Shaping a nanobody against a bacterial DUF4242 protein

How does a binder grip a surface where charged side chains, oily ones and bare backbone lie close together? Oily groups favor burial, while charges and backbone polar groups need new partners when they lose contact with water. This is the problem posed by a site of helices and loops on a bacterial DUF4242 domain-containing protein.

Target sequence: MPRYLIERDLPGAANLTTEDLAKIARTSNDAVASLGVPYTWVTSYVAGDKIYCVHEAQDAETIREHARRGGFPCTLVAEVTNEFGPQTADLMPAR

The starting binder, a nanobody of 121 residues: EVQLVESGGGVVQPGGSLRLSCAASGFTFDDYMMSWVRQAPGKGPEWVSSINPVISYALYADSVKGRFTISRDNSKNTLYLQMNSLRPEDTALYYCARDRFGPGPEFLDYSSQGTLVTVSS

Predicted complex (target, then binder):
């Protein structure tokens, strides 16, 4: 199932408390359950005035419908086409 | 028991402003998304706006974007709709509702009785 990176512009996001995040998470989980289609919320990061989320769904419209149901900003929805990290260098050993 | 009581309707001229209020009781207000819905004479319900309970993020119907502002005060269990630049087509019965999932009247579980807003010369 395609993986998406979602950027959410949310002024004041850095001030969200652990209790606030728990309520947001409950809303998100309920919205996921309501969609009636395969959907996975993988993780989210609060960074400055933004929240970055990683979700898996069939298409970007499903990602946007989740945002509408949860009342979440949905500034950018981008399909993750590749992932790499420090270990990726090992696929092409130095000669 | 869940109660929603709205106020602030009335008659205004085109270009005027009104502020609607909706007082909530009988449930934990700050756990629920809240919405405004309107029904013009002879038409079905039209979703106007919703506001997230935690992040204060708001959603608007295209017909009201830039003119209407939804807000909430969780410490007073009160929902607001500031309506600016009113047009005759905004004439409707306006009611507030407790919402399960954002846009669309099919997700509402409790609603107020409504307050009439009339925009005419």
């Amino acid at each position: 199932m395609p993986r998406y990176l979602i950027e959410r512009d949310l002024p004041g996001a850095a001030n969200l408390t652990t209790e606030d995040l728990a309520k947001i998470a409950r809303t998100s989980n309920d919205a996921v359950a309501s969609l009636g289609v395969p959907y996975t919320w993988v993780t989210s990061y609060v960074a400055g005035d933004k929240i970055y989320c990683v979700h898996e769904a069939q298409d970007a419209e499903t990602i946007r419908e989740h945002a509408r149901r949860g009342g979440f900003p949905c500034t950018l929805v981008a399909e993750v086409t590749n992932e790499f990290g420090p270990q990726t260098a090992d696929l092409m050993p130095a000669r | 028991e869940v109660q929603l009581v709205e106020s602030g309707g009335g008659v205004v001229q085109p270009g005027g402003s009104l502020r609607l209020s909706c007082a909530a009781s009988g449930f934990t207000f700050d756990d629920y998304m809240m919405s405004w819905v309107r029904q013009a004479p002879g038409k079905g319900p039209e979703w106007v706006s919703s506001i997230n309970p935690v992040i204060s993020y708001a959603l608007y119907a295209d017909s009201v974007k830039g003119r209407f502002t939804i807000s909430r005060d969780n410490s007073k269990n009160t929902l607001y709709l500031q309506m600016n630049s009113l047009r005759p087509e905004d004439t409707a019965l306006y009611y507030c509702a407790r919402d399960r999932f954002g846009p669309g009247p099919e997700f509402l579980d409790y609603s107020s009785q409504g307050t009439l807003v009339t925009v005419s010369s």

All the structures and outcomes here are model predictions, and none comes from an experiment. Numbering runs sequentially along each chain, with no antibody scheme. Each trial is compared with the parent sequence, meaning the best design so far, and every swap is made in the binder.

Would you keep or drop a swap of N to F at position 52?

Result: Drop it; predicted binding suffers badly. The binder's N52 hydrogen bonds to the backbone of target G70 and G71, and with F the complex cannot be placed reliably. A bulky ring that cannot make those bonds probably suits this exposed backbone poorly.

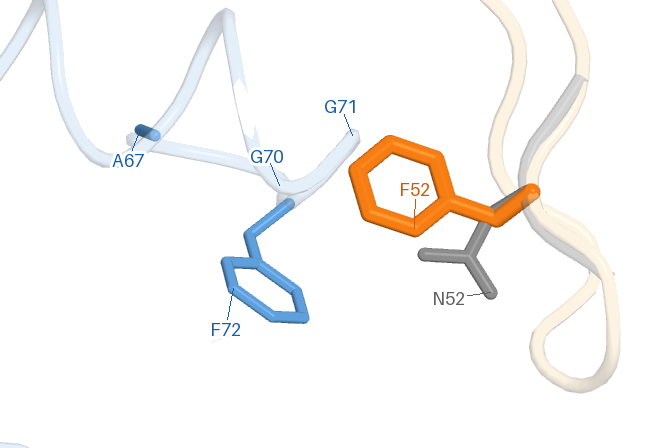
N to F at position 52, overlaid on the parent's pose, with the old side chain gray, the new one orange and target A67, G70, G71 and F72 blue. Here and below, any dashes link polar atoms that lie close in one sampled model; the description keeps to bonds found in a majority of the models.

Does L to Q at position 59 leave affinity intact?

Result: Predicted affinity actually increases, and Q59 joins the parent sequence. L59 only grazes target R68 and G71, whereas Q59 rests against R68 and hydrogen bonds to its backbone. The amide seems to supply a polar partner that leucine cannot.

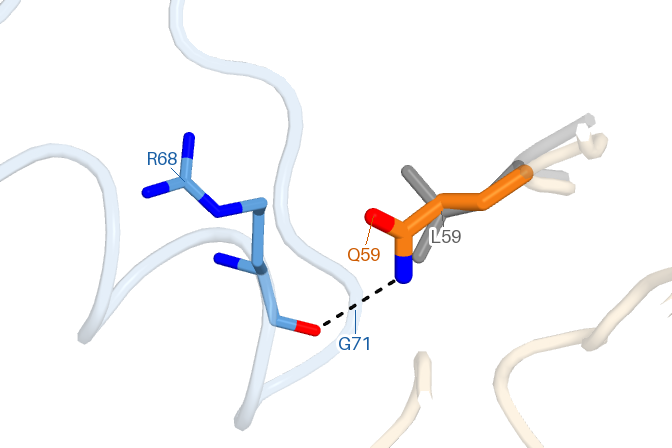
L to Q at position 59, beside target R68 and G71.

What happens to affinity with D to Y at position 30 and V to Q at position 54?

Result: Predicted affinity falls sharply. The binder's D30 has no stable contact, while V54 sits against target D20, K23 and I24. The variant has no dependable bound arrangement. Replacing a compact, oily contact with a longer polar group may be responsible, but the two swaps are not separated.

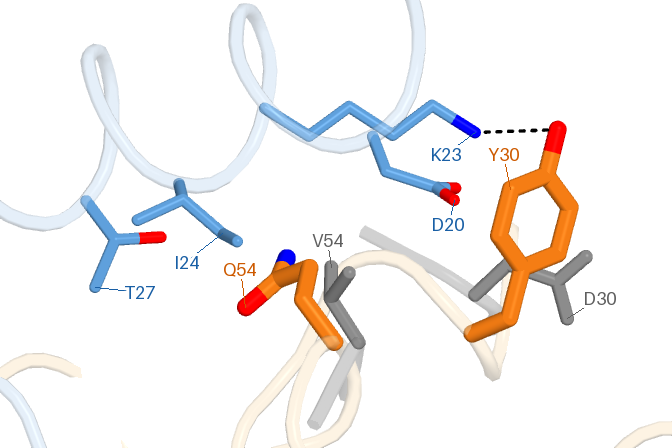
V to Q at position 54 and D to Y at position 30, with target D20, K23, I24 and T27.

Would you keep or drop N to Q at position 52?

Result: Keep it; predicted binding improves, and Q52 is carried forward. Where N52 bonds to the backbone of both target G70 and G71, Q52 bonds to G70 and lies against G71. The longer side chain still ends in an amide, and its fit may matter more than the bond it gives up.

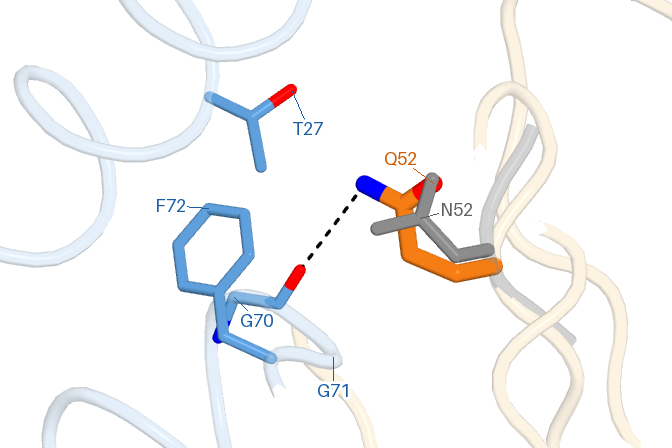
N to Q at position 52, with target T27, G70, G71 and F72.

Does Q to Y at position 59 leave affinity intact?

Result: No, computed affinity drops steeply. Y59 trades glutamine's hold on target R68 for hydrogen bonds to the backbone of G71 and F72 and contact with G71. The backbone of binder P103 also gains a bond to target R68. These contacts look reasonable and do not readily explain so large a loss.

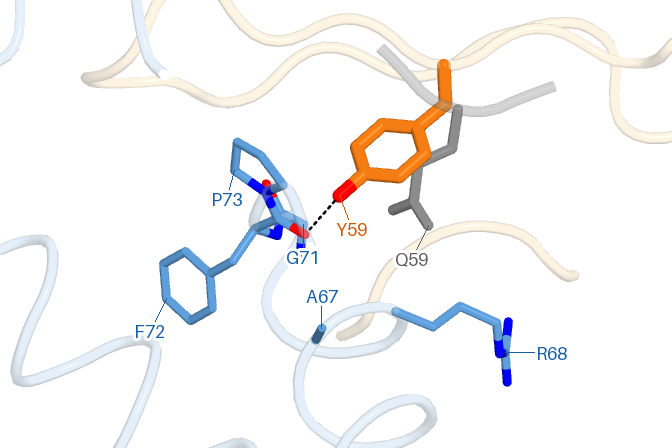
Q to Y at position 59, with target R68, G71, F72 and P73.

What happens to affinity when D to I at position 31 and G to D at position 104 are introduced?

Result: Modelled affinity falls a long way. The binder's D31 forms a salt bridge with target K23, and its G104 has no lasting contact. After the swaps, no convincing complex emerges. Isoleucine cannot pair with a charge, but replacing a flexible glycine could also disturb the binder's loop.

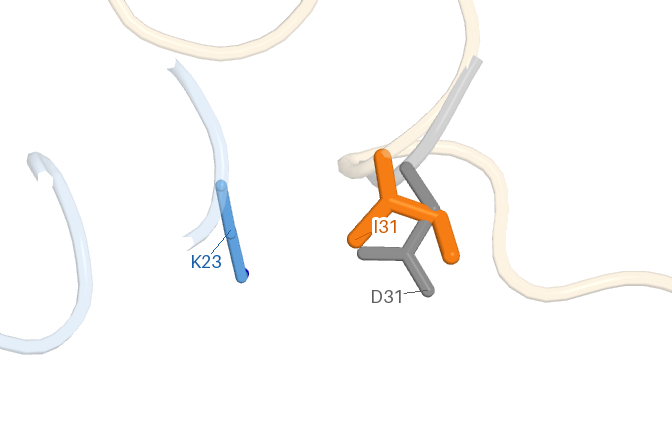
D to I at position 31, overlaid on the parent's pose near target K23.

Would you keep a variant with S to G at position 56, Q to L at position 59 and F to Y at position 101?

Result: Drop it; binding is predicted to suffer. Position 56 makes no regular contact either way. L59 touches target R68 but lacks the backbone bond. F101 lies across target D30, A31, S34 and R69, while Y101 retains only D30 and S34. Either loss could contribute.

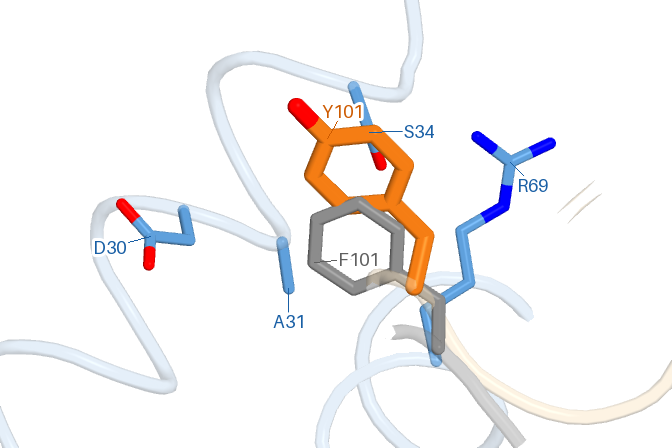
F to Y at position 101, with target D30, A31, S34 and R69.

Is affinity left intact by S to G at position 56, R to K at position 100 and E to D at position 106?

Result: It is predicted to increase, and all three swaps enter the parent sequence. R100 brushes target D30 and R69, but K100 has no persistent contact, nor do positions 56 and 106 before or after. Binder Q59 even loses its packing against target R68, though its hydrogen bond remains. The contacts do not explain the gain, and no single swap can claim it.

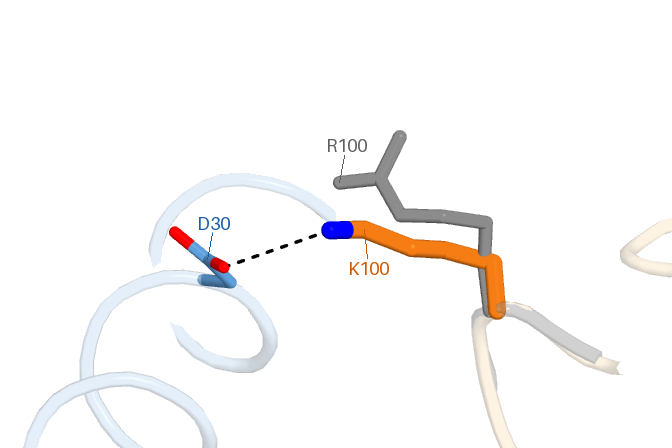
R to K at position 100, with target D30.

What happens to affinity with D to S at position 30 and F to Y at position 107?

Result: Computed affinity holds about steady, so the parent sequence stays. Binder position 30 has no firm contact in either form. F107 skims target R69 and Y107 hydrogen bonds to it, perhaps gaining little because water can serve the arginine equally well.

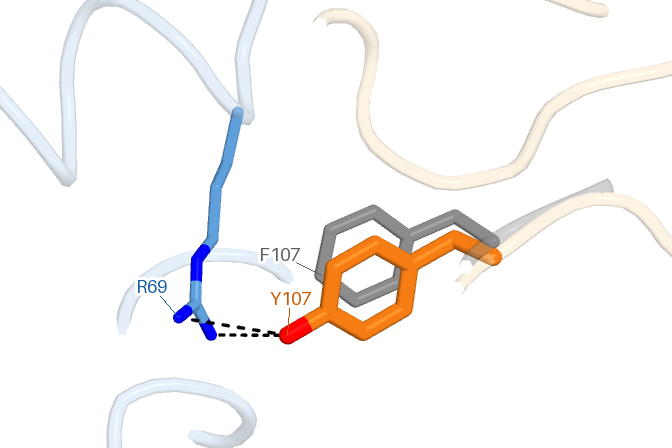
F to Y at position 107, with target R69.

Would you keep or drop Q to E at position 59?

Result: Drop it; expected binding weakens greatly. E59 loses the bond to the backbone of target R68 and finds no replacement. Also lost are the salt bridge from binder D31 to target K23, the contact of binder Y57 with target G71, and a backbone bond between binder G102 and target R69. Glutamate has nearly glutamine's shape but is charged and cannot donate a hydrogen bond, which suggests that this spot favors a neutral donor.

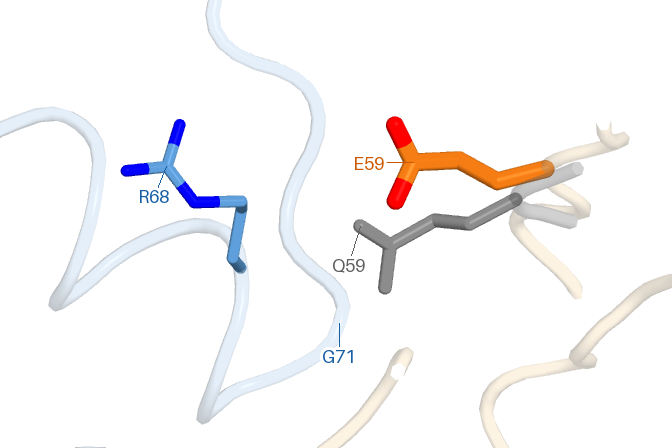
Q to E at position 59, with target R68 and G71.

Does D to S at position 30, on its own, leave affinity intact?

Result: Yes, predicted affinity is essentially intact, and the parent sequence is unchanged. S30 lightly touches target K23, where the binder's D30 has no settled partner. The backbone bond between binder G102 and target R69 disappears without evident cost.

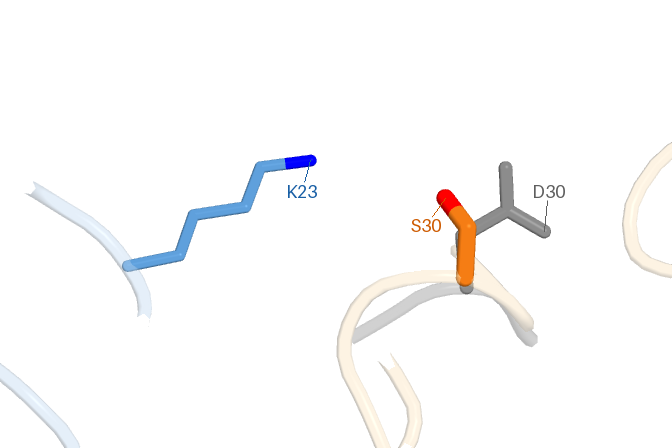
D to S at position 30, with target K23.

What happens to affinity with M to L at position 33, I to L at position 55 and Q to N at position 59?

Result: Predicted affinity falls heavily. L33 settles against target G70, which M33 only brushes, and L55 adds target L16 to the contacts I55 makes with L10, I24 and F72. N59, however, scarcely reaches target R68 and loses the backbone bond. The shorter amide is a plausible cause, though the other swaps may share the blame.

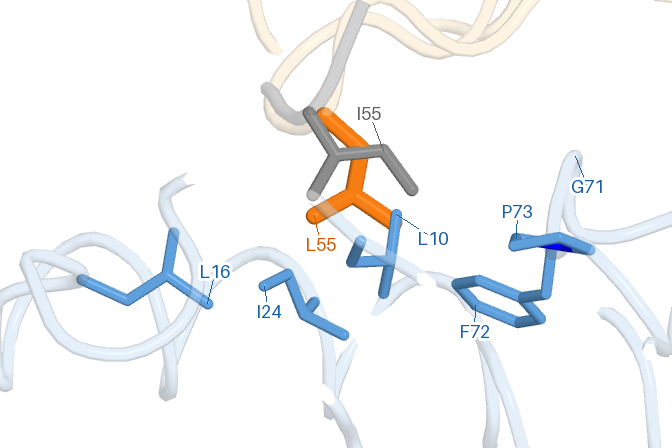
I to L at position 55, with target L10, L16, I24 and F72.

Would you keep a variant with Q to Y at position 52 and I to Y at position 55?

Result: Drop it; modelled binding is far weaker. In the parent sequence, Q52 bonds to the backbone of target G70, and I55 nestles against target L10, I24 and F72. With both tyrosines, the binder's placement becomes uncertain. One or both rings may be too bulky for these spaces.

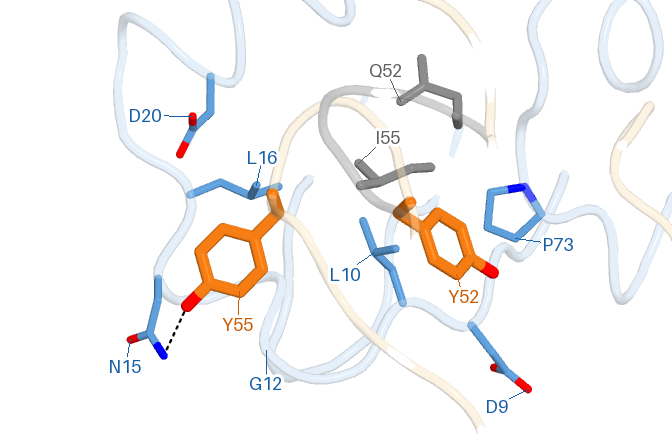
I to Y at position 55 and Q to Y at position 52, with target L10, L16, D20 and P73 among the residues drawn.

Does F to Y at position 107 alone leave affinity intact?

Result: Yes, computed affinity hardly shifts, and F107 stays. Both rings make only glancing contact with target R69. The hydrogen bond seen earlier with Y107 does not recur, suggesting that it is marginal.

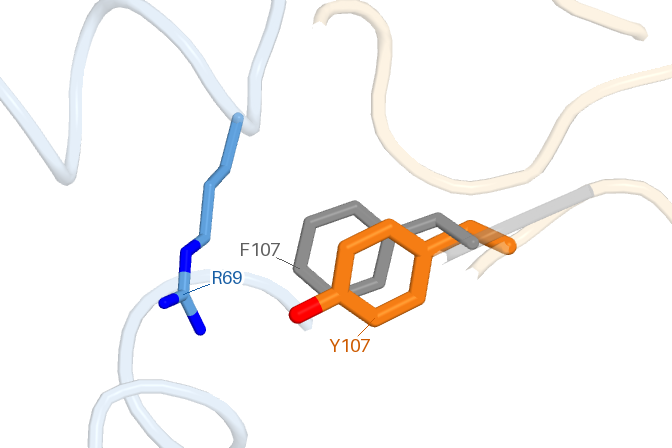
F to Y at position 107, beside target R69.

What happens to affinity when I to Q at position 55 is introduced?

Result: Predicted affinity plunges. I55 covers the oily patch of target L10, I24 and F72, and with Q55 no trustworthy complex is found. The patch probably needs a nonpolar partner, since an amide buried there would give up water for little in return.

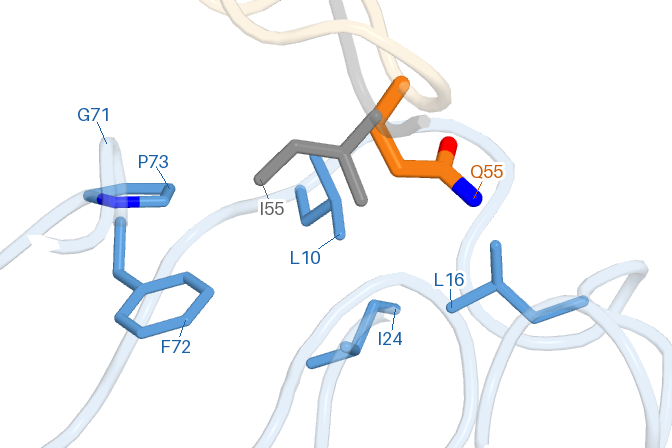
I to Q at position 55, overlaid on the parent's pose near target L10, L16, I24 and F72.

Would you keep or drop Q to L at position 59 as a single swap?

Result: Drop it; predicted binding suffers. The hydrogen bond to the backbone of target R68 gives way to faint contact with R68 and G71. This mirrors the earlier gain from glutamine, so its advantage persists in a changed parent sequence.

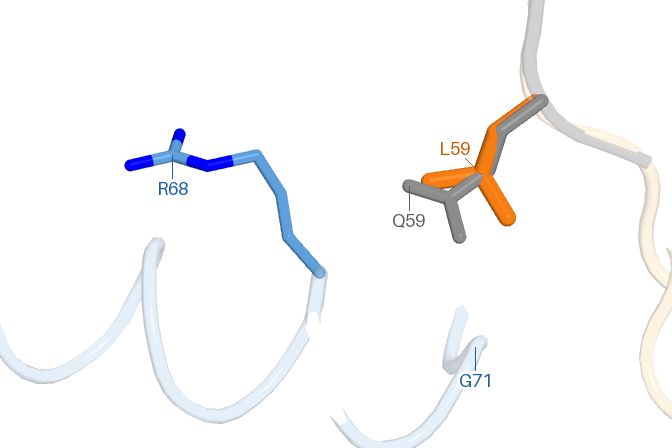
Q to L at position 59, with target R68 and G71.

Do D to S at position 30 and P to I at position 105 leave affinity intact?

Result: Modelled affinity in fact rises, and both swaps are kept. Neither position holds a consistent contact before or after, so direct contacts offer no explanation. Because S30 alone makes no clear difference, I105 is the likelier contributor, alone or with S30. Removing proline's constraint may let the binder's loop settle differently.

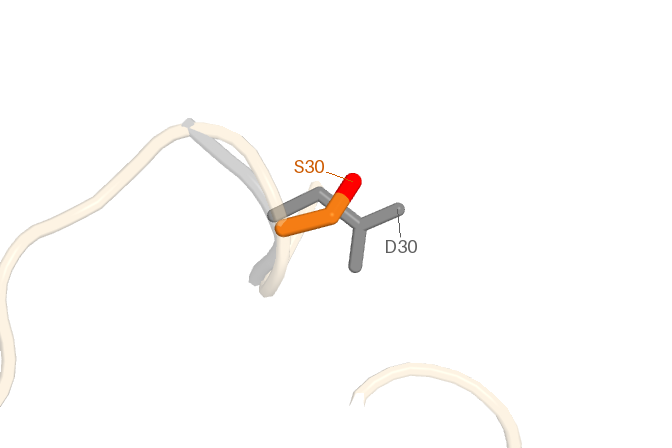
D to S at position 30, with no target residue near enough to draw.

What happens to affinity with D to I at position 31 and Y to F at position 57?

Result: Expected affinity falls severely. In the parent sequence, D31 pairs with target K23 and Y57 leans on target G71, F72 and P73, while the variant has no well-defined binding position. Both trials containing I31 end this way, which points toward the lost salt bridge, although neither isolates it.

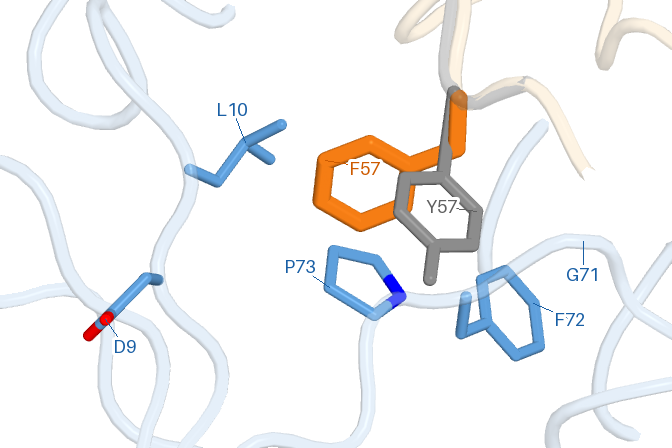
Y to F at position 57, overlaid on the parent's pose near target G71, F72 and P73.

The best design overall is the one that gains S30 and I105: EVQLVESGGGVVQPGGSLRLSCAASGFTFSDYMMSWVRQAPGKGPEWVSSIQPVIGYAQYADSVKGRFTISRDNSKNTLYLQMNSLRPEDTALYYCARDKFGPGIDFLDYSSQGTLVTVSS

It also carries Q52, G56, Q59, K100 and D106, and it is predicted to bind far better than the starting nanobody, with a confidently modelled interface.

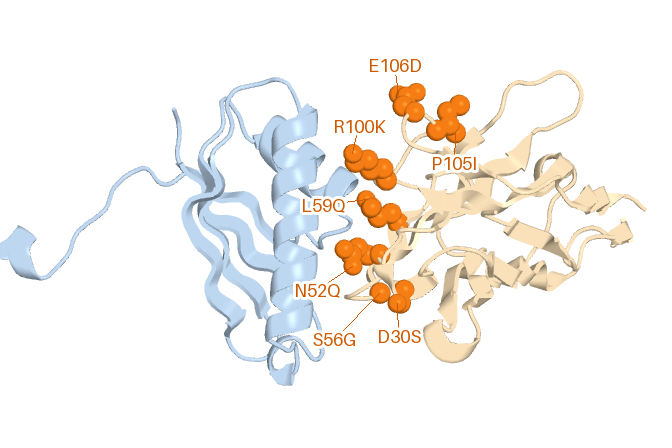
The whole final complex, with the target pale blue, the binder pale orange and side chains that differ from the start as orange spheres.

What does this target want from a binder?

The predictions favor neutral amides facing its exposed backbone: Q52 for target G70 and Q59 for target R68. They favor compact, oily side chains nearby, with I55 on target L10, I24 and F72, and V54 against the helix bearing I24. The best design also keeps an acidic D31 beside target K23, an aromatic Y57 on target G71 to P73, and F101 across target D30, A31, S34 and R69, though these three and V54 are changed only alongside other swaps. Binder G102, P103 and F107 complete the interface at target R68 and R69.

The predictions argue against an aromatic ring at position 52, a polar amide at 55, and leucine, tyrosine or glutamate at 59, and they suggest caution about removing the charge at 31. They do not reliably reward extra hydrogen bonds, and they can favor loop swaps that make no direct contact with the target.